# Reading a minibinder's interface with the penicillinase repressor

The target is the penicillinase repressor from Clostridia.

Target sequence: MNSKNKISEAELEIMKIVWERQEAVASSDIVGILKKRCGWEDTTVYTMLSKLVKKGALLREKKAVSYYSAALSEEEYTLEQTERLIDRLFSGDSRQLVSMLVENNKISREDIHSLRQFWEDETDG

Starting minibinder sequence: SDNSKELLVALFLGALQKGNPRLYDIVERAIEATGNEEHLEAFRRMREAYEATGDKDPVYRFLKFAAL

The two are predicted to dock like this:
Amino acid sequence: MNSKNKISEAELEIMKIVWERQEAVASSDIVGILKKRCGWEDTTVYTMLSKLVKKGALLREKKAVSYYSAALSEEEYTLEQTERLIDRLFSGDSRQLVSMLVENNKISREDIHSLRQFWEDETDG
Amino acid sequence: SDNSKELLVALFLGALQKGNPRLYDIVERAIEATGNEEHLEAFRRMREAYEATGDKDPVYRFLKFAAL
């Protein structure tokens, strides 16, 4: 697992704030939100921001105050967590499950084609 | 080389990111087929909460639960 994807539950609260914004978020905004939402002290939030930058999940930009943007996108995080879910839930035979879903008309061949296009468009590979 | 895992990942990711009811139905059936009642119940609760509010927090909590 990539270190930037080893996000604690506490750190995930910060990532959720950053992912909801389309622009870099000021440190004071993050602190204010988390104090209101979770009762966290400023120093706790600053410590986590530093850890998230170090592990490569956030980018820090210094202006008059510090601003943070996501280096780890929500899409990347969700993809990796979904891969873990699939590995855990369907550690048996994925082909057999997919075949059953197709045979029982849960997924059409057109659905499969569309999902492959979606996958290819969402990844570099 | 096995595209079945990639298809399942794409299906789950599409459902979780888009909130598409049809994709949620398919994902629920896939989880049900595994026989894992804890994951099935957790998915149903997540789906209900997400559909009610549009807030992705239940989705993140479901994914954290599933990673345990």

All structures and binding effects here are computed rather than measured, and only experiments could confirm them.

## 1. Leu8→Lys/Gly14→Ser/Thr34→Asn

Q: What does Leu8→Lys/Gly14→Ser/Thr34→Asn do to the starting binder, the first parent?

A: Predicted affinity falls sharply, and the variant has no reliable bound structure. In the parent, Leu8 of helix 1 nestles among the target's Ile86, Phe90, Ser94, Leu97 and Val98. Binder Thr34 also meets target Phe90, while binder Gly14 only grazes target Phe118. Burying a charged lysine in that largely greasy patch is a plausible cost, though the three replacements cannot be separated. The parent stays.

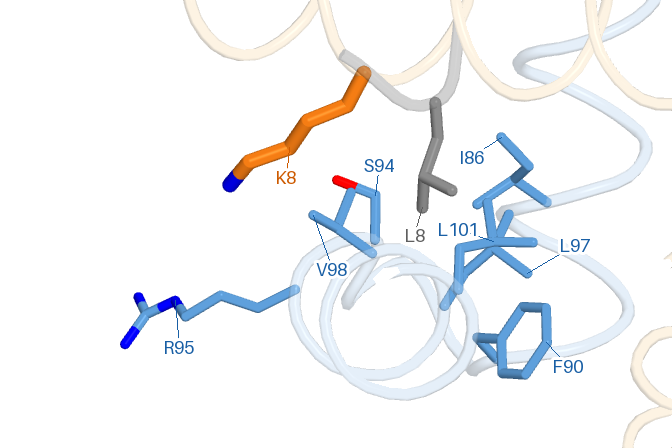
Leu8→Lys near target Ile86, Phe90, Leu97 and Val98, with the old side chain gray, the new one orange and target residues blue. Dashes in these pictures mark polar contacts in a single prediction; the description keeps to bonds found in a majority of the models.

## 2. Ser4→Glu

Q: How does Ser4→Glu, near the start of helix 1, fare?

A: It ranks lower and is dropped. The parent's small serine lies against target Ser94, Arg95 and Val98. Glutamate could in principle pair with that arginine, but the model cannot place the variant with confidence. The longer side chain may simply not fit.

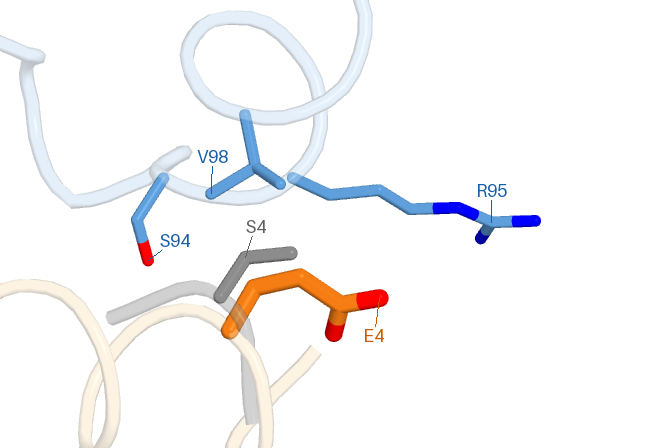
Ser4→Glu beside target Ser94, Arg95 and Val98.

## 3. Leu7→Tyr/Thr34→Leu/Lys56→Asn

Q: What follows from Leu7→Tyr/Thr34→Leu/Lys56→Asn, spread over helices 1, 2 and 4?

A: By the model, this variant is far less likely to bind, so the parent remains. The parent's Leu7 touches target Ile112 and Leu115, its Thr34 touches target Phe90, and its Lys56 forms a salt bridge with target Glu74. Tyrosine may crowd an aliphatic contact, and neutral asparagine cannot keep the charge pair. Without a trustworthy bound structure, neither explanation can be singled out.

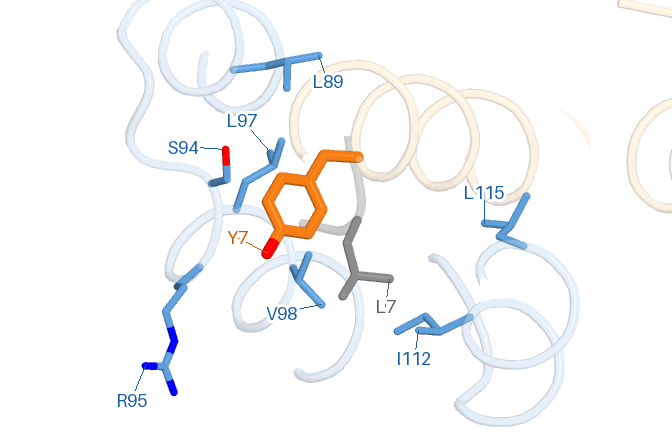
Leu7→Tyr with target residues including Val98, Ile112 and Leu115.

## 4. Ser4→Glu/Phe12→Leu/Gln17→Tyr

Q: Where does Ser4→Glu/Phe12→Leu/Gln17→Tyr rank?

A: Far lower than the parent, and it is set aside with its placement unresolved. Binder Phe12 normally rests its ring against target Thr82, Leu85, Ile86 and Phe90, while binder Gln17, in the following loop, meets target Glu75 and Thr78. Ser4→Glu alone costs less, suggesting that one or both of its companions add to the loss. Leucine may leave part of the ring's space empty.

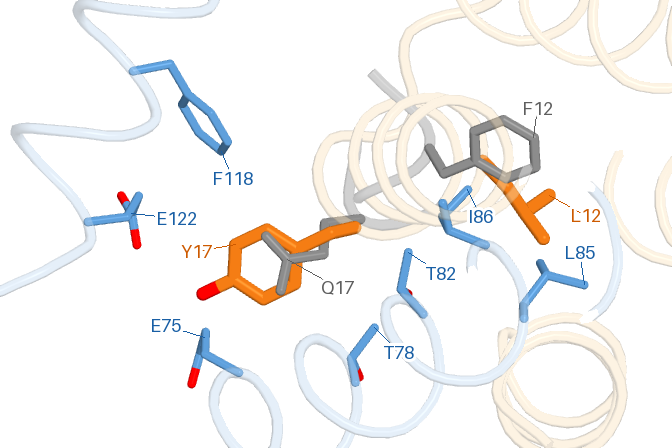
Phe12→Leu and Gln17→Tyr, laid onto the parent's pose, near target Glu75, Thr78, Thr82, Leu85 and Ile86.

## 5. Ile31→Trp

Q: What is the effect of Ile31→Trp in helix 2?

A: The replacement is predicted to destabilize the complex severely and is not kept. The parent's isoleucine makes a hydrophobic contact with target Leu89. Tryptophan is hydrophobic too, but its broad, rigid ring may disrupt either this contact or the binder's own packing. No dependable arrangement emerges to show which.

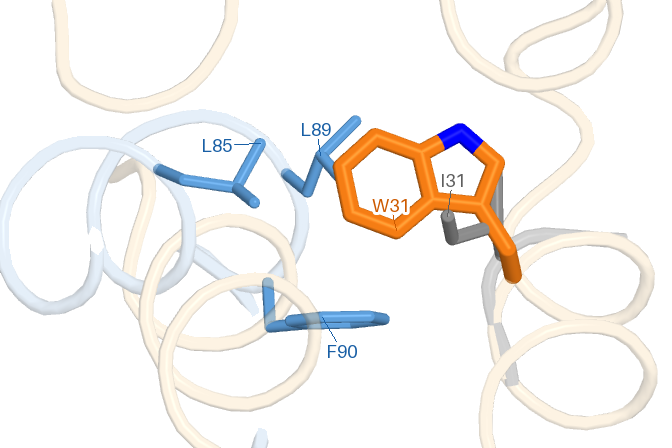
Ile31→Trp, overlaid on the parent's pose, beside target Leu85, Leu89 and Phe90.

## 6. Lys5→Thr/Arg29→Asp/Ile31→Val

Q: How does the binder respond to Lys5→Thr/Arg29→Asp/Ile31→Val?

A: Its predicted affinity falls steeply, leaving the parent in place. Threonine gives up the salt bridge from binder Lys5 to target Asp87, and valine shortens the side chain that reaches target Leu89. Aspartate looks sensible, since binder Arg29 sits near the like-charged target Lys106. Any benefit is apparently outweighed, although the modelled complex is too uncertain to say how.

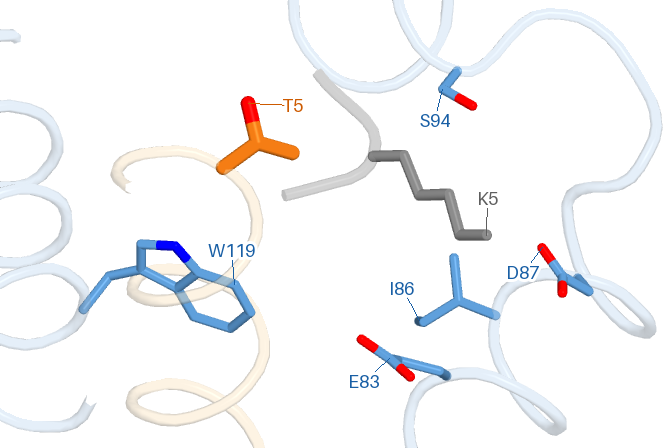
Lys5→Thr, placed on the parent's pose, near target Glu83, Ile86 and Asp87.

## 7. Leu8→Tyr

Q: What happens with Leu8→Tyr on its own?

A: The variant ranks much lower and is discarded, with no convincing docking. This time the loss belongs to binder position 8 alone. The pocket around target Ile86, Phe90, Leu97 and Val98 seems to suit leucine's size and nonpolar surface, whereas tyrosine brings a wider ring and a hydroxyl. That reading also fits the earlier variant containing lysine.

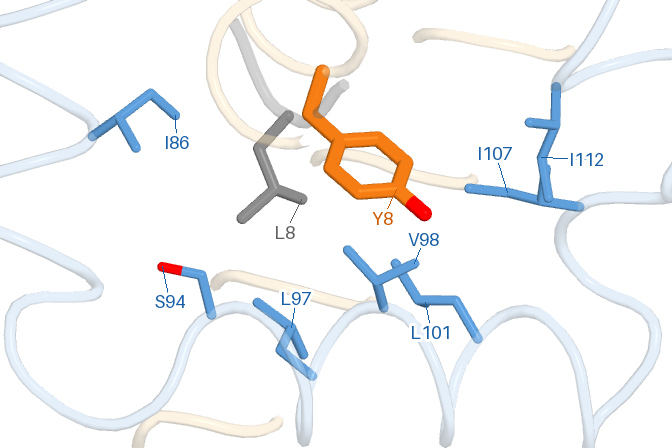
Leu8→Tyr, superimposed on the parent's pose, among target Ile86, Leu97, Val98 and Leu101.

## 8. Leu7→Val/Ala10→Leu/Ile31→Phe

Q: How does the all-hydrophobic set Leu7→Val/Ala10→Leu/Ile31→Phe compare with the parent?

A: The model finds it less likely to bind, and the parent continues. Before the change, binder Leu7 contacts target Ile112 and Leu115, binder Ala10 meets target Trp119, and binder Ile31 meets target Leu89. The new contacts cannot be read reliably. Since every side chain stays nonpolar, shape is the likelier problem.

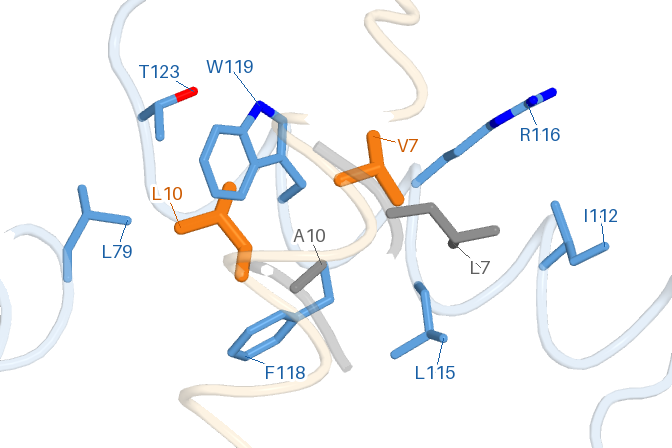
Leu7→Val and Ala10→Leu, laid onto the parent's pose, near target Ile112, Leu115 and Trp119.

## 9. Asp2→Thr/Ser4→Ala/Leu63→Ile

Q: What comes of Asp2→Thr/Ser4→Ala/Leu63→Ile?

A: Predicted affinity falls, and none of the three is retained. The parent's Asp2 forms a salt bridge with target Arg95, which threonine cannot reproduce. Alanine strips the hydroxyl from binder position 4, and isoleucine moves the branch point of a helix 4 side chain touching target Gln81. Any of these could matter, and the variant's position on the target is uncertain.

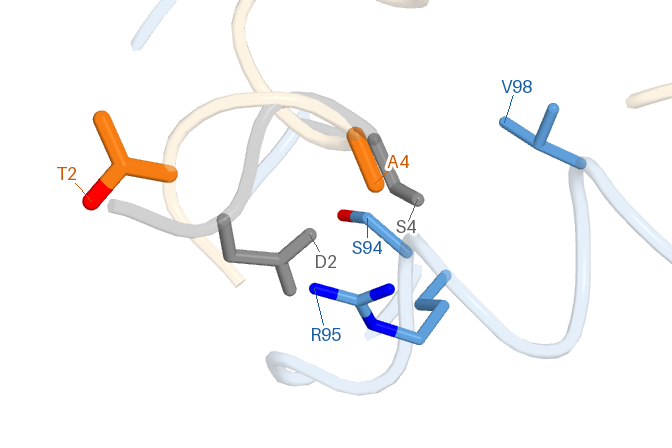
Ser4→Ala and Asp2→Thr beside target Ser94, Arg95 and Val98.

## 10. Ala66→Tyr/Leu68→Trp

Q: What does Ala66→Tyr/Leu68→Trp do at the binder's C-terminal end?

A: The pair is predicted to destabilize the complex, so the parent stands. Its small Ala66 sits against target Leu85, and its Leu68 makes a backbone hydrogen bond with target Arg88. Two large aromatics may be hard to accommodate here, but there is no firm bound structure to check that against.

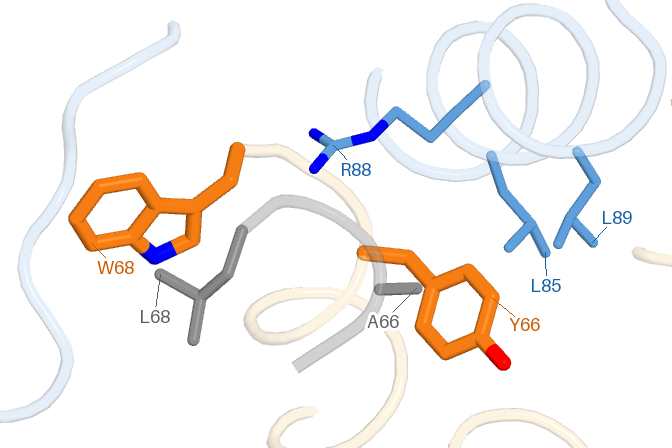
Ala66→Tyr and Leu68→Trp near target Leu85, Arg88 and Leu89.

## 11. Asn3→Asp/Ser4→Gln

Q: How does Asn3→Asp/Ser4→Gln play out in helix 1?

A: It ranks lower, lacks a clear binding geometry and is left behind. Binder Asn3 only brushes target Arg116, so it has little direct contact to lose. Glutamine, like glutamate before it, lengthens the side chain facing target Ser94 and Arg95. Crowding there would fit both results, though the aspartate may contribute.

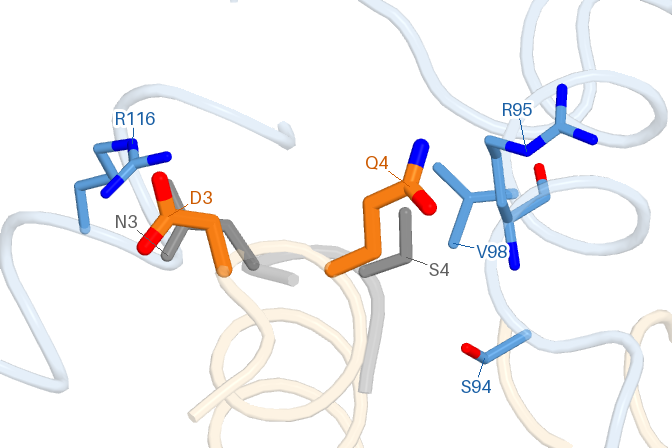
Ser4→Gln and Asn3→Asp with target Ser94, Arg95, Val98 and Arg116.

## 12. Ser4→Trp

Q: And what about Ser4→Trp alone?

A: Binding becomes less likely, by the model, and serine stays. The ring finds no well-defined seat against target Ser94, Arg95 and Val98. Variants carrying glutamate, glutamine, tryptophan and even alanine here all trail the parent. Bulk cannot explain the alanine case, so either serine's hydroxyl matters too or that variant's other replacements are responsible.

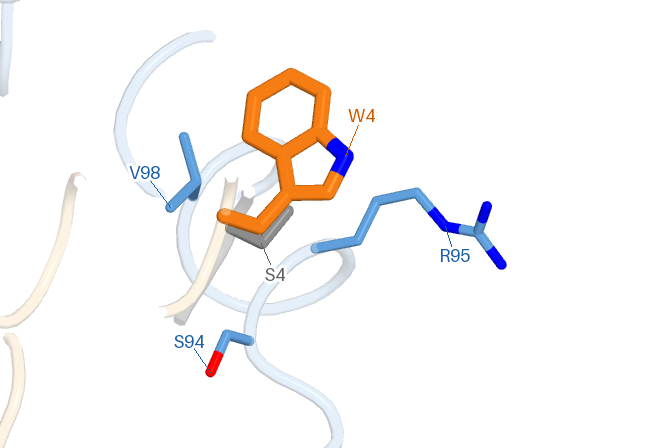
Ser4→Trp next to target Ser94, Arg95 and Val98.

## 13. Leu11→Phe/Phe12→Ser

Q: What results when Leu11→Phe/Phe12→Ser shifts an aromatic ring along helix 1?

A: There is a large fall in predicted affinity, and the parent is kept. Binder Leu11 normally touches target Leu115, while binder Phe12 covers the patch around target Leu85, Ile86 and Phe90. Neighbours in a helix point about 100 degrees apart, so the new ring probably cannot fill the gap that serine leaves. The model settles on no credible complex.

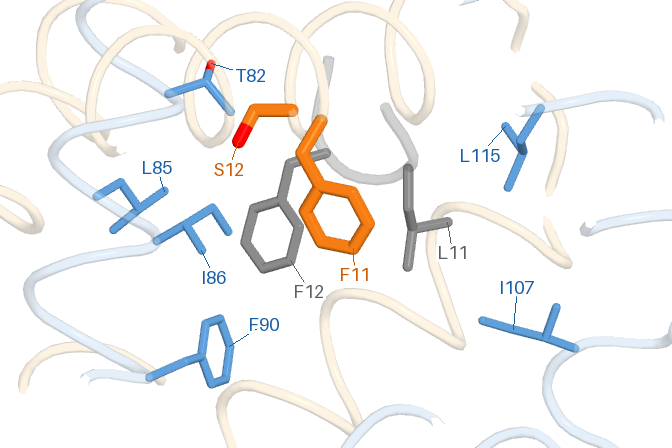
Phe12→Ser and Leu11→Phe, overlaid on the parent's pose, near target Leu85, Ile86, Phe90 and Leu115.

## 14. Leu13→Val/Tyr60→Phe/Leu63→Val

Q: Where does Leu13→Val/Tyr60→Phe/Leu63→Val land?

A: It ranks far lower and goes no further. The parent's Tyr60 lies against target Lys16 and Trp19 and hydrogen bonds to target Glu74, a bond phenylalanine cannot make. The valines shorten binder Leu13, which meets target Thr78 and Leu79, and binder Leu63, which meets target Gln81. Several small losses may add up, though the variant's own contacts remain undetermined.

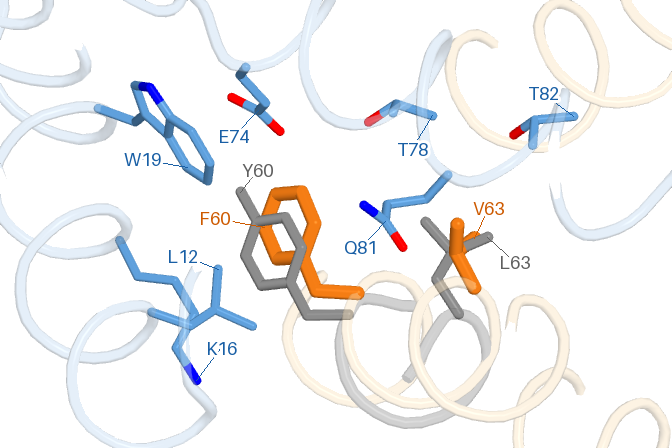
Tyr60→Phe and Leu63→Val near target Lys16, Trp19, Glu74 and Gln81.

## 15. Asn3→Glu/His39→Ile/Leu68→Ser

Q: What is the result of Asn3→Glu/His39→Ile/Leu68→Ser?

A: Predicted affinity rises, and this variant becomes the parent. Binder Glu3 forms a salt bridge with target Arg116, which asparagine hardly reaches. In helix 3, binder Ile39 keeps histidine's contact with target Leu89 and adds target Leu85 and Arg88, a reasonable match of a nonpolar side chain to a leucine-rich surface.

The binder's end also adjusts. Its Ser68 only skims target Arg88, and backbone hydrogen bonding to that arginine passes from binder positions 67 and 68 to Phe65. Binder Ala67 gains target Gln81, while binder Ser4 and Ala66 lose target Val98 and Leu85, respectively. No single replacement can take the credit.

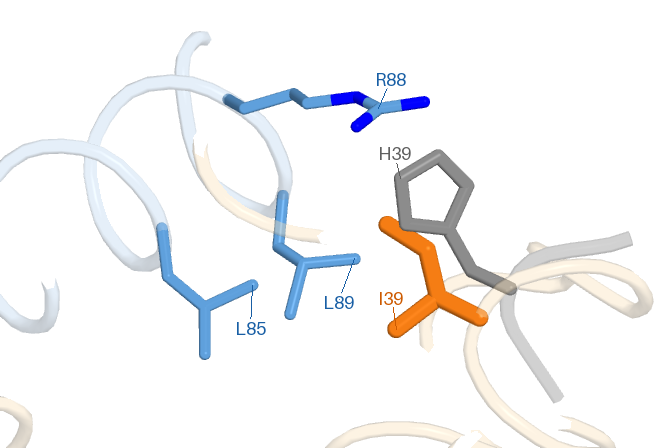
His39→Ile beside target Leu85, Arg88 and Leu89.

## 16. Ala10→Met/Arg22→Asn

Q: How does Ala10→Met/Arg22→Asn affect the new parent?

A: Predicted affinity is essentially unchanged, and the pair is not adopted. Binder Met10 keeps alanine's contact with target Trp119, adds a backbone hydrogen bond to it, and reaches target Leu115 and Arg116. Meanwhile, asparagine at binder position 22 loses the salt bridge to target Asp111 and finds no lasting partner. A gain and a loss may cancel, or both may be minor.

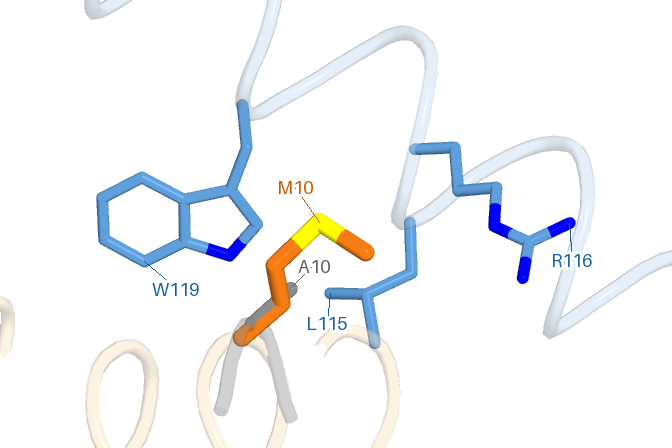
Ala10→Met with target Leu115, Arg116 and Trp119.

## 17. Tyr60→Arg

Q: What does Tyr60→Arg do in helix 4?

A: It ranks about level with the parent, which keeps its tyrosine. Arginine still lies against target Lys16, but trades the ring's contact with target Trp19 and hydrogen bond to target Glu74 for salt bridges to target Glu20 and Glu74. Binder Leu63 also picks up target Thr78. Charge pairing appears able to substitute for aromatic packing here.

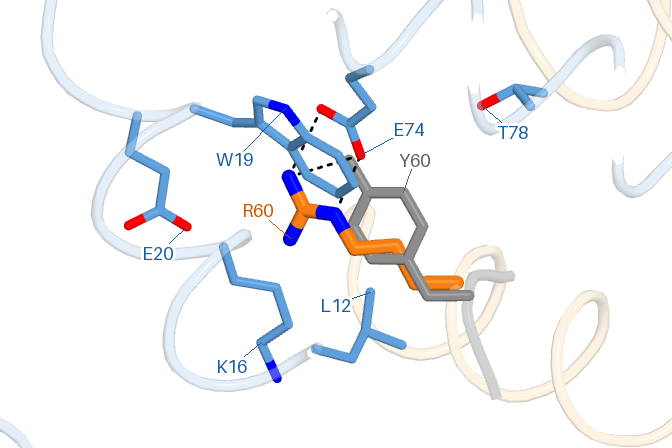
Tyr60→Arg among target Lys16, Trp19, Glu20 and Glu74.

## 18. Arg29→Trp

Q: How does Arg29→Trp in helix 2 fare?

A: It is predicted to stabilize the complex and is carried forward. Arginine holds a positive charge close to target Lys106. Tryptophan keeps that contact without the charge and extends to target Met100, Leu101 and Asn104, so reduced repulsion and broader packing may both help. Elsewhere, binder Ala10 gains target Leu115, and binder Leu13 gains target Phe118 and Glu122.

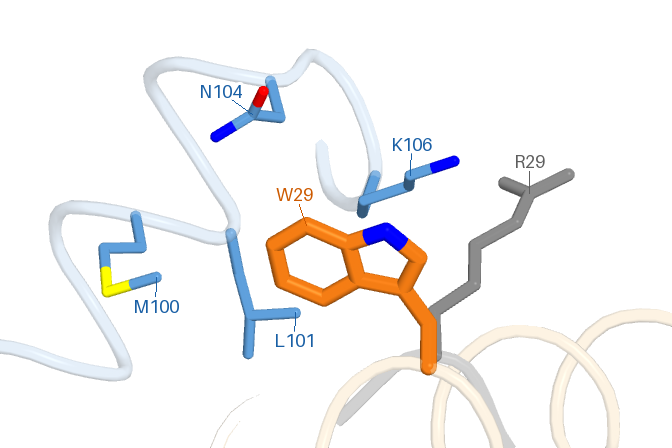
Arg29→Trp near target Met100, Leu101, Asn104 and Lys106.

## 19. Lys64→Leu/Ala67→Leu

Q: What happens with Lys64→Leu/Ala67→Leu in helix 4?

A: The variant is more likely to bind, by the model, and both replacements are kept. The parent's Lys64 hydrogen bonds to the backbone of target Ile7 and touches target Ser8 and Glu9, whereas leucine rests against target Glu9 and Leu12. Binder Leu67 retains alanine's contacts with target Gln81, Arg84 and Leu85 and adds a backbone hydrogen bond to target Arg88. Binder Asn36 loses touch with target Leu89. More buried nonpolar surface may explain the gain, though neither leucine is tested alone.

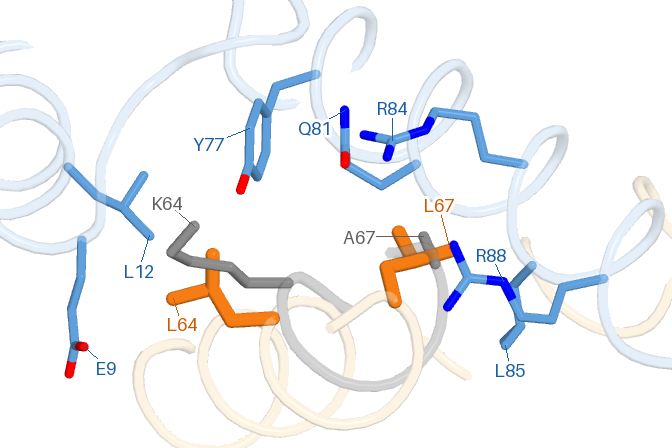
Ala67→Leu and Lys64→Leu with target Glu9, Leu12, Gln81, Arg84, Leu85 and Arg88.

## What the target wants from a binder

Variant 19 is the best design overall. It carries Asn3→Glu/Arg29→Trp/His39→Ile/Lys64→Leu/Ala67→Leu/Leu68→Ser, ranks far higher than the start and has a confidently predicted interface.

Final sequence: SDESKELLVALFLGALQKGNPRLYDIVEWAIEATGNEEILEAFRRMREAYEATGDKDPVYRFLLFALS

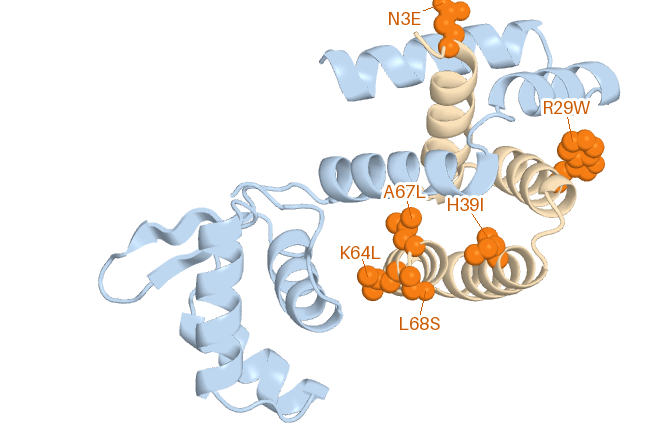
The final complex, with the target pale blue, the binder pale orange and side chains that differ from the start as orange spheres.

The predictions favor a closely fitted hydrophobic face on binder helix 1. Its Leu8 and Phe12 cover the patch around target Ile86 and Phe90, while its Leu7, Ala10 and Leu11 gather around target Leu115. Further nonpolar surface is favored at selected sites: binder Trp29 by target Met100 and Leu101, binder Ile39 by target Leu89, and binder Leu64 and Leu67 by target Leu12 and Leu85, respectively. Of these additions, only Trp29 is supported by a single replacement.

Around that core, the best design pairs binder Lys5, Arg22 and Lys56 with target Asp87, Asp111 and Glu74, respectively, and binder Asp57 with target Lys16. Binder position 60 accepts tyrosine or arginine, both of which offer target Glu74 a polar partner.

On the binder, the predictions favor keeping serine at position 4 and avoiding tyrosine at 8 and tryptophan at 31. Less directly, combined replacements argue against a charge at 8, a smaller side chain at 12, and large aromatics together at 66 and 68. Added bulk appears to raise predicted affinity only where the target has room and a matching surface for it.